The target is a Tyr recombinase domain-containing protein.

Target sequence: MSFDHADEQVVQVQERGRKGWLPAFRDAMLFKTAYAFGLRRNEARMLDAVDFGRNPDGAEFGEYGVVYVRHGKAKKGSPPKRRSVLTVFDWSAEILQQWNEEVRPLFATAGTGALWPSERSARVGFSQMNARFAAYRDALGLDEGLDFHSFRRSYVTHLIEDGWDARFVQEQVGHEHASTTAIYTCVSSDFRTRTLRRALDATMEAALRPARRA

Starting minibinder sequence: MSAEEKLKKAMKKLKKSIKKKIKKAKKLLKDRDKINIPSEIQYLFDMIADLEDEYEDYKSKSTDDDKEDIKELKDMLKELQKLKKKLEKML

The predicted pose of the binder on its target:
Amino acid sequence: MSFDHADEQVVQVQERGRKGWLPAFRDAMLFKTAYAFGLRRNEARMLDAVDFGRNPDGAEFGEYGVVYVRHGKAKKGSPPKRRSVLTVFDWSAEILQQWNEEVRPLFATAGTGALWPSERSARVGFSQMNARFAAYRDALGLDEGLDFHSFRRSYVTHLIEDGWDARFVQEQVGHEHASTTAIYTCVSSDFRTRTLRRALDATMEAALRPARRA
Amino acid sequence: MSAEEKLKKAMKKLKKSIKKKIKKAKKLLKDRDKINIPSEIQYLFDMIADLEDEYEDYKSKSTDDDKEDIKELKDMLKELQKLKKKLEKML
Repeated sequence: MSFDHADEQVVQVQERGRKGWLPAFRDAMLFKTAYAFGLRRNEARMLDAVDFGRNPDGAEFGEYGVVYVRHGKAKKGSPPKRRSVLTVFDWSAEILQQWNEEVRPLFATAGTGALWPSERSARVGFSQMNARFAAYRDALGLDEGLDFHSFRRSYVTHLIEDGWDARFVQEQVGHEHASTTAIYTCVSSDFRTRTLRRALDATMEAALRPARRA
Repeated sequence: MSAEEKLKKAMKKLKKSIKKKIKKAKKLLKDRDKINIPSEIQYLFDMIADLEDEYEDYKSKSTDDDKEDIKELKDMLKELQKLKKKLEKML
């Protein structure tokens, strides 16, 4: 039972009513964003709608050329670490623009500035994120060992396999002590992250399909 | 489910997750000669950061009735941080 079945279920929820489609769409965008920028769970959770900017060296990404991560892991007693994550996937700017401008405002709770509102509060919680990811994973028949952090691991694997410089990838994910060897070893055989990447690609293709025909 | 029941369930899940990572850290320290250890250590460090974020969220929602649970989780996270420091020397 392939990713096609899970994609059909997302479409079916959207077609049957608005009650279930908004949270499902938010989840898809949240997961894609976590993957597209290699974010930890709380880094993704704590993004605000304004945490984006232009990258002069990536003008093709417009206003979504960089993500400002404000809640990276800090030393004990220090404020959260901050880093800029450069956009590297063409589709990620498009999905963020669609989400932030067209869909996020449909949540009644969106007025607080959080990028990922929940149905009843300003920002999705850890329990909700964990439950929504587990449901997504299980509906797609993906390995039970996958968790939200698997998006970050999948991002690293993808970039290294595509030939990106290991130091660049390390800086993107904010690994303070990662060696070049640790990054390369991470790439070498993680089939679970490839399965997750394929599921996201199928979901992204469905979400980005233009309404060009009747 | 009440707010109190949700918080207790979150505590139990967090405790279980921290126990798993302590066990994983000890295993990596024992298996230090295996070829894939550096990537597993880096993955573990990212998961420890996520657990610490979840602990702070739990703590922010807790009351005086939860102070023994907070102490227990804090002590477990301290143990995990000591193991993390040992693993850092392997990188």

All structures and outcomes here are computed predictions, plausible but untested by experiment.

What happens with asparagine in place of the binder's Glu54, which forms a salt bridge from helix 2 to target Arg41, and aspartate in place of Glu88, which grazes target His177 from helix 3?

Prediction: The pair scores below the start, which remains the running best. Asp88 rests against target His177, while Asn54 hydrogen-bonds to target Arg41. A neutral amide is probably a poorer partner for arginine than a carboxylate.

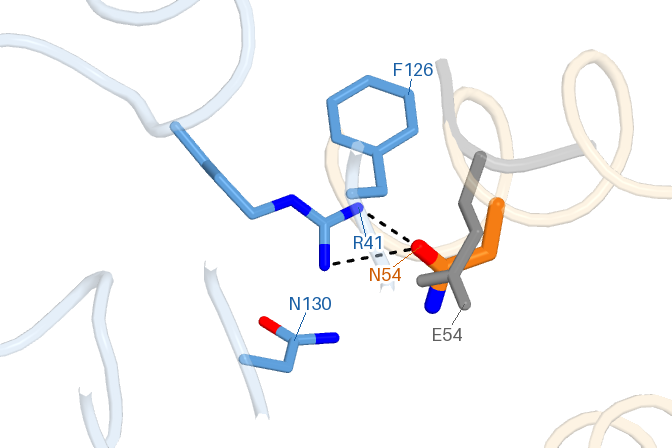
Asparagine (orange) in place of Glu54 (gray), with target Arg41, Phe126 and Asn130 in blue. The close-ups each come from a single predicted structure, whose polar contacts are dashed; some don't hold up in repeat predictions, and the text doesn't count them.

What about tyrosine in place of Lys21, a helix 1 residue with no lasting target contact, and leucine in place of Ala49, which touches target Arg40 and Lys73 from helix 2?

Prediction: This design comes out ahead and becomes the running best. Leu49 lies against target Arg40, while Tyr21 finds no steady partner. Leucine may cover the arginine's hydrocarbon stem better, though either substitution could be responsible.

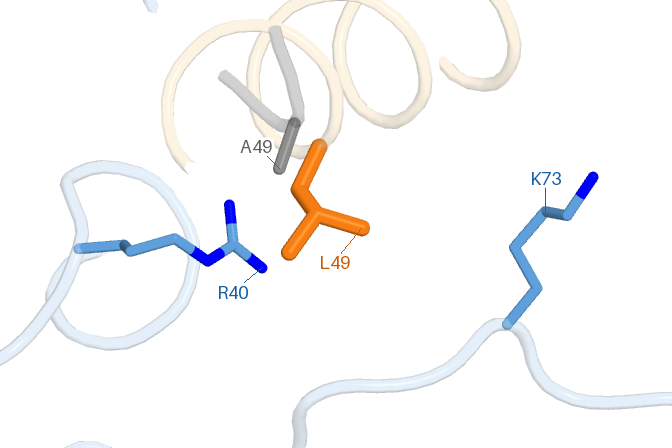
Leucine in place of Ala49, beside target Arg40 and Lys73.

Helix 2 has salt bridges from Glu40 to target Arg153 and from Glu56 to target Lys73. What follows from glutamine in place of Glu40 and asparagine in place of Glu56?

Prediction: The pair is predicted to be harmless, but is not kept. Both bridges disappear, and binder Ser39 gains a hydrogen bond to target Thr185. The bridges may contribute little, or the new bond may compensate.

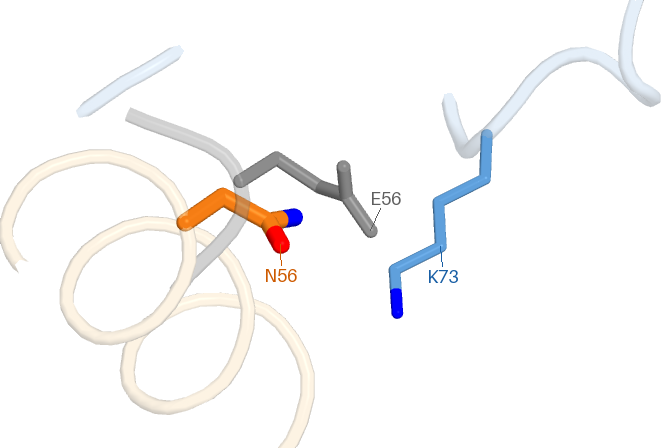
Asparagine in place of Glu56, near target Lys73.

How does the binder fare with phenylalanine in place of Lys13, which brushes target Ser127 from helix 1, and isoleucine in place of the terminal Leu91, which brushes target His177 and Ser179?

Prediction: It scores about level, and the running best stays. Phe13 has no lasting contact and Ile91 only grazes target His177, suggesting that both positions are peripheral.

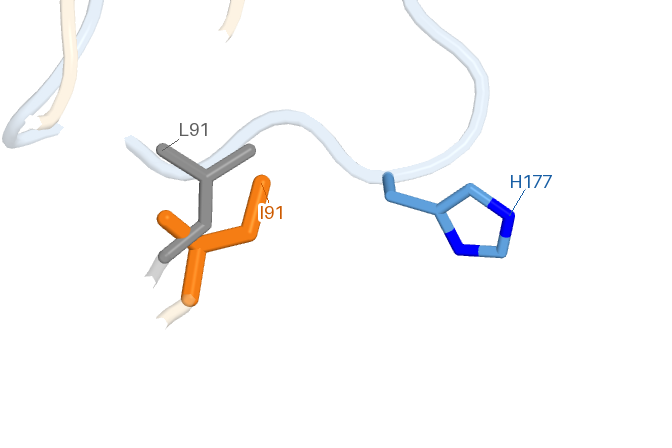
Isoleucine in place of Leu91, near target His177.

In helix 2, Asn36 touches target Ser189, while Tyr43 hydrogen-bonds to target Asp147 and lies against target His149 and Arg153. What comes of serine in place of Asn36 and threonine in place of Tyr43?

Prediction: Predicted binding is weaker, so both are dropped. Ser36 hardly reaches its partner, and Thr43 makes only a hydrogen bond to target Arg153. Losing the broad aromatic ring is a likely cost.

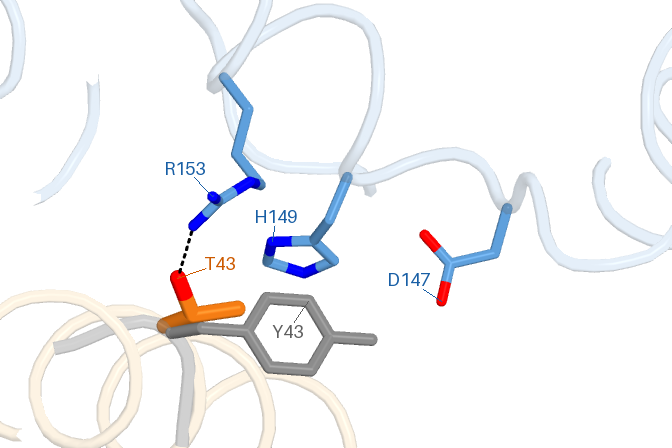
Threonine in place of Tyr43, with target Asp147, His149 and Arg153.

Midway along helix 2, Leu49 touches target Arg40, while Asp50 forms a salt bridge with that arginine and touches target Arg41. What if the binder has histidine in place of Leu49 and tyrosine in place of Asp50?

Prediction: It scores far below the running best. No reliable bound arrangement emerges, so new contacts cannot be read. Removing a negative charge beside these arginines is a plausible cause.

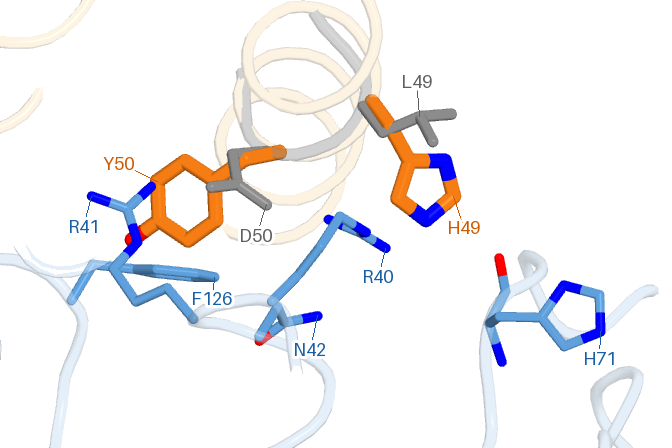
Histidine in place of Leu49 and tyrosine in place of Asp50, overlaid on the earlier pose near target Arg40, Arg41 and Asn42.

On the same helix, Gln42 touches target His175, and Asp53 pairs with target Arg40 and hydrogen-bonds to target Asn42. What do threonine in place of Gln42 and leucine in place of Asp53 do?

Prediction: They are predicted to be harmful and are discarded. Thr42 still touches target His175 and Leu53 touches target Asn42, but binder positions 50 and 53 both lose their bridges to target Arg40. Leucine's bulk may disturb this polar cluster.

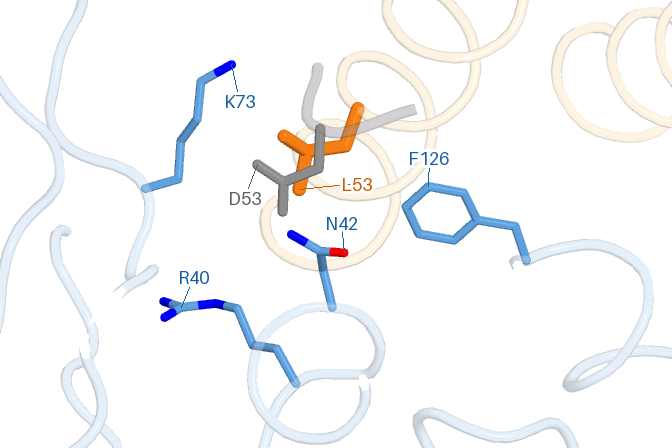
Leucine in place of Asp53, with target Arg40, Asn42, Lys73 and Phe126.

Early in helix 2, Ser39 touches target Thr185 and Cys186, with a backbone hydrogen bond to the former. What about valine in place of Ser39, together with glutamate in place of Asp53, the partner of target Arg40 and Asn42?

Prediction: Predicted binding is about the same, and neither is adopted. Val39 meets target Ala182 and Cys186. Glu53 reproduces the aspartate's contacts, which may explain the even result.

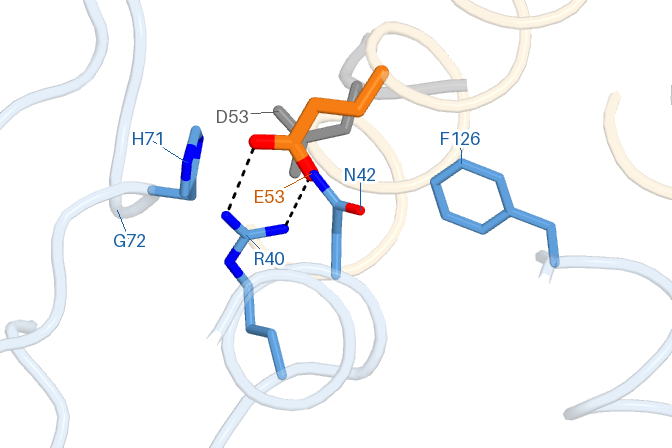
Glutamate in place of Asp53, with target Arg40, Asn42 and Phe126.

One turn beyond Asp53 and its contacts with target Arg40 and Asn42, binder Asp57 bridges to target Arg45 and touches target Phe126. What happens with isoleucine in place of both Asp53 and Asp57?

Prediction: The variant comes out far behind. It docks differently, with Ile53 against target Arg152, Val156 and His175, and Ile57 against target Gln170 and Thr180. The more hydrophobic face apparently suits the original charged patch poorly.

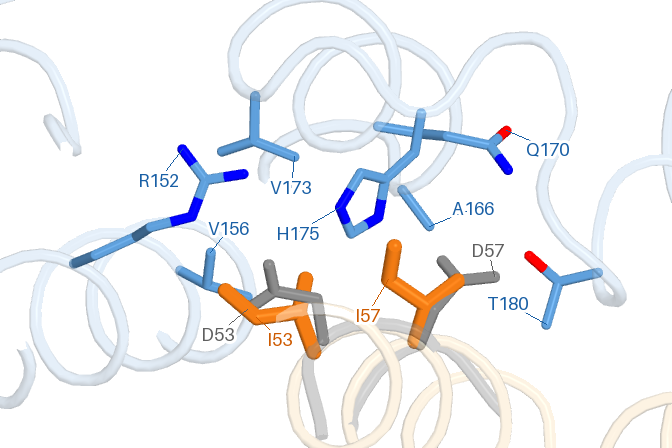
Isoleucine in place of Asp53 and Asp57, with the binders overlaid near target Arg152, Val156, Gln170, His175 and Thr180.

What is the effect of asparagine in place of Pro38, which meets target Thr181 and Ala182 from early in helix 2, plus tyrosine in place of Asp50, the neighbor of target Arg40 and Arg41?

Prediction: Predicted binding is much weaker, and the binder cannot be placed with confidence. Tyr50 is shared with an earlier large loss, which casts suspicion on it without clearing Asn38.

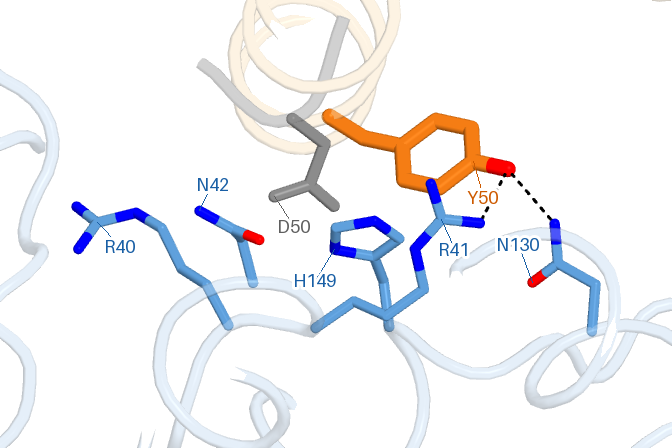
Tyrosine in place of Asp50, with target Arg40, Arg41 and Asn42.

Does anything change with proline in place of Arg32, a loop residue without a steady target partner, and isoleucine in place of Ser39, which touches target Thr185 and Cys186?

Prediction: The design roughly ties with the running best, which stays. Pro32 also lacks a partner, and Ile39 just grazes target Ile183. The serine's contacts seem dispensable, or are offset by gains at binder Tyr21 and Asp46.

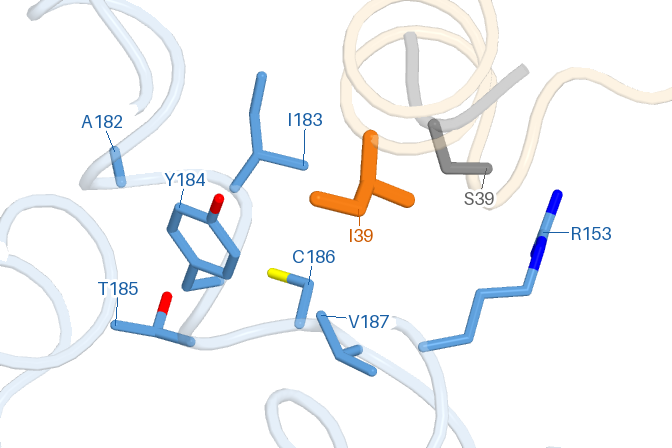
Isoleucine in place of Ser39, with target Ile183, Thr185 and Cys186.

How about phenylalanine in place of Leu49 and tyrosine in place of Asp50, where both old residues contact target Arg40?

Prediction: The pair is predicted to be very harmful, and no dependable pose appears. Three different companions to Tyr50 have now given the same result, pointing to the lost aspartate or the added ring.

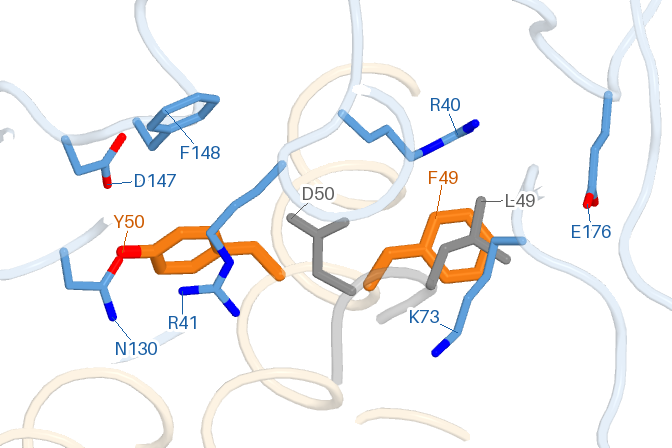
Phenylalanine in place of Leu49 and tyrosine in place of Asp50, with target Arg40, Arg41 and Lys73.

What results from tyrosine in place of Lys13, which skims target Ser127, and lysine in place of Met47, which leans on target His149 from helix 2?

Prediction: This round scores below the running best. Tyr13 makes no steady contact, while Lys47 keeps target His149 and adds a salt bridge to target Asp147. These local contacts do not explain the decline, though binder Asn36 and Glu56 lose some packing.

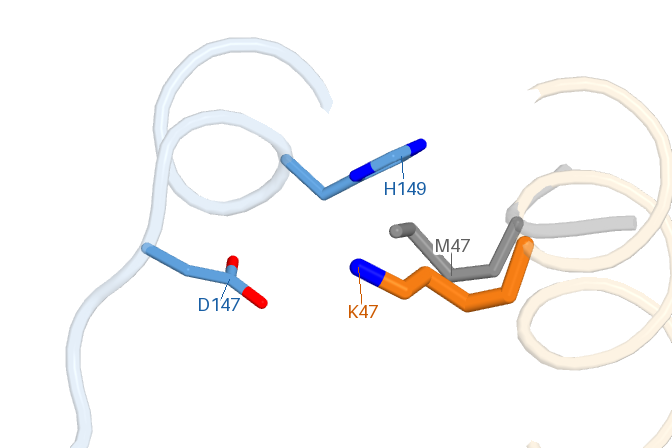
Lysine in place of Met47, beside target Asp147 and His149.

What if the binder carries histidine in place of Gln42, which touches target His175, and serine in place of Asp50, which contacts target Arg40 and Arg41?

Prediction: It falls far behind in the prediction, with its position on the target uncertain. Small serine fares as poorly as large tyrosine, so the missing carboxylate is a likelier common cause than crowding.

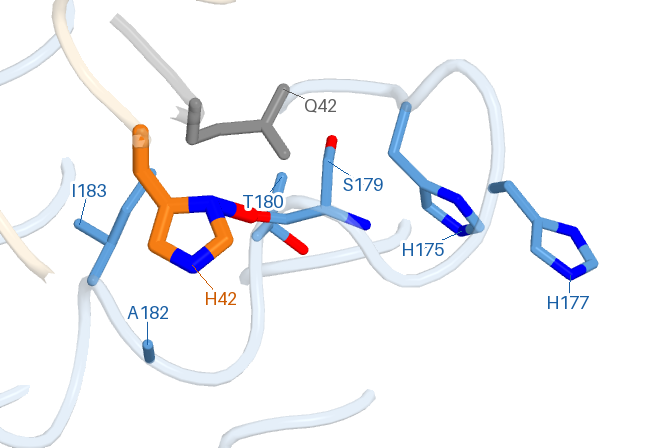
Histidine in place of Gln42, with target His175, His177 and Ala182.

In helix 2, Asp46 bridges to target Arg152, hydrogen-bonds to target His149 and touches target Arg40, while Glu54 bridges to target Arg41 and touches target Phe126. What follows from leucine in place of Asp46 and arginine in place of Glu54?

Prediction: The variant scores far below the running best and has no trustworthy pose. Removing two acids and adding a positive charge probably conflicts with this arginine-rich surface.

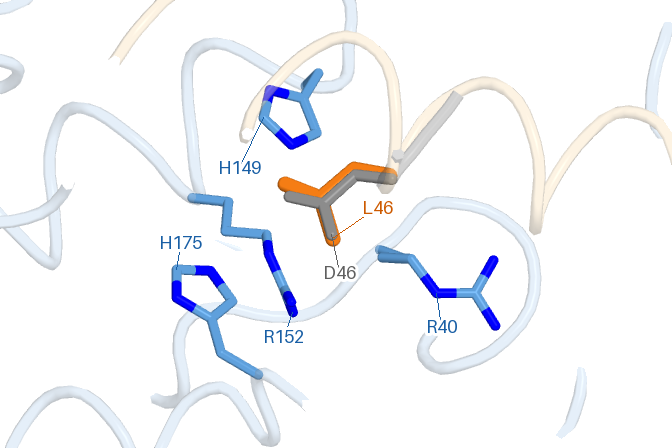
Leucine in place of Asp46, overlaid on the earlier pose with target Arg40, His149, Arg152 and His175.

What does threonine do in place of both Ser39, which contacts target Thr185 and Cys186, and Asp53, which contacts target Arg40 and Asn42?

Prediction: Predicted binding is weaker, and the pair is set aside. The binder shifts, leaving Thr39 lightly touching target Ile183, Tyr184 and Val187, and Thr53 against target Phe126. Branched side chains are tolerated at position 39 in earlier rounds, so an awkward fit of Thr53 seems the likelier cause.

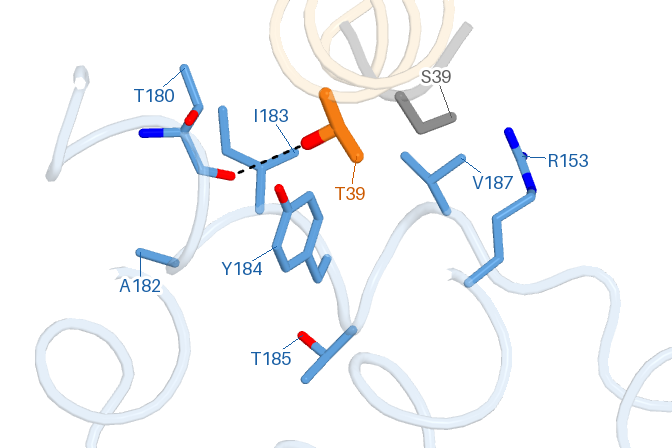
Threonine in place of Ser39, with target Ile183, Tyr184 and Val187.

How does the design respond to proline in place of Ile35, a loop residue grazing target Thr185, and glutamate in place of Asp57, which contacts target Arg45 and Phe126?

Prediction: It scores above the running best and replaces it. Both positions keep their contacts, while binder Asp50 gains a bridge to target Arg41 and binder Asp46 trades packing against target His149 for target Arg152. A stiffer loop or a longer acid might seat helix 2 better.

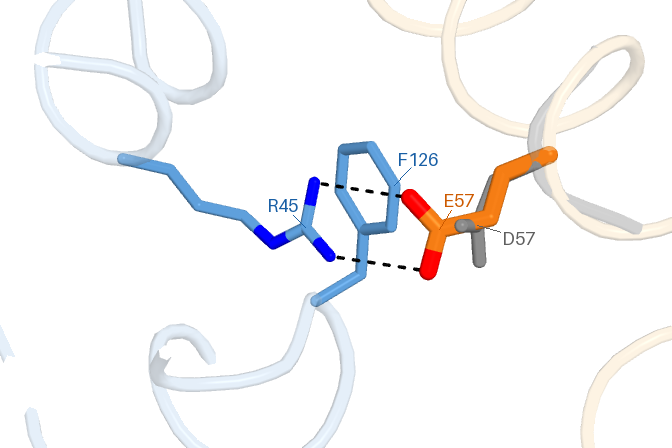
Glutamate in place of Asp57, beside target Arg45 and Phe126.

What comes of tyrosine in place of Met47, which rests on target His149, and alanine in place of Asp53, which bridges to target Arg40 and hydrogen-bonds to target Asn42?

Prediction: The pair is predicted to be helpful and is kept. Tyr47 retains target His149 and hydrogen-bonds to target Asp147. Ala53 simply touches target Asn42, while binder Asp46 gains a bridge to target Arg40 and a hydrogen bond to target His175. Alanine may fit where larger uncharged residues do not, or Tyr47 may outweigh its cost.

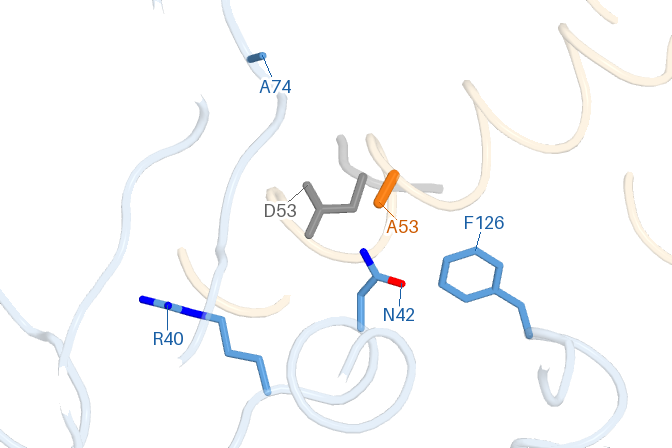
Alanine in place of Asp53, with target Arg40, Asn42, Ala74 and Phe126.

This design is the overall best, scoring far above the start with a confidently modelled interface. It carries Tyr21, Pro35, Tyr47, Leu49, Ala53 and Glu57.

Final sequence: MSAEEKLKKAMKKLKKSIKKYIKKAKKLLKDRDKPNIPSEIQYLFDYILDLEAEYEEYKSKSTDDDKEDIKELKDMLKELQKLKKKLEKML

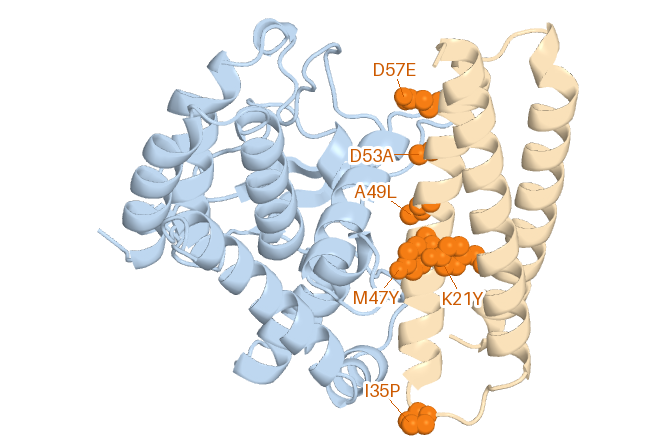
The final complex, with the target pale blue, the binder pale orange and the substituted side chains as orange spheres.

Against this target, the predictions favor a helix that presents acids to a cluster of arginines. The strongest case is for binder Asp50, since every variant lacking it falls far behind. In the final model it bridges to target Arg41 and hydrogen-bonds to the backbone of target Asn42. Around it, binder Asp46 pairs with target Arg40 and Arg152, Glu54 with target Arg41, and Glu57 with target Arg45.

Beside the acids, the predictions favor tyrosines, which can both pack and hydrogen-bond. Binder Tyr43 lies against target Arg153, His175 and Cys186, while Tyr47 and Tyr21 bond to target Asp147. Leucine suits binder position 49, and position 53 accepts alanine or an acid. Binder positions 32, 39, 40, 56 and 91 appear more tolerant.

The changes to avoid are removing the central acids, putting leucine, isoleucine or threonine at binder position 53, shrinking Tyr43, and placing positive charge at binder position 47 or 54. Because every substitution comes paired with another, each of these preferences remains an inference.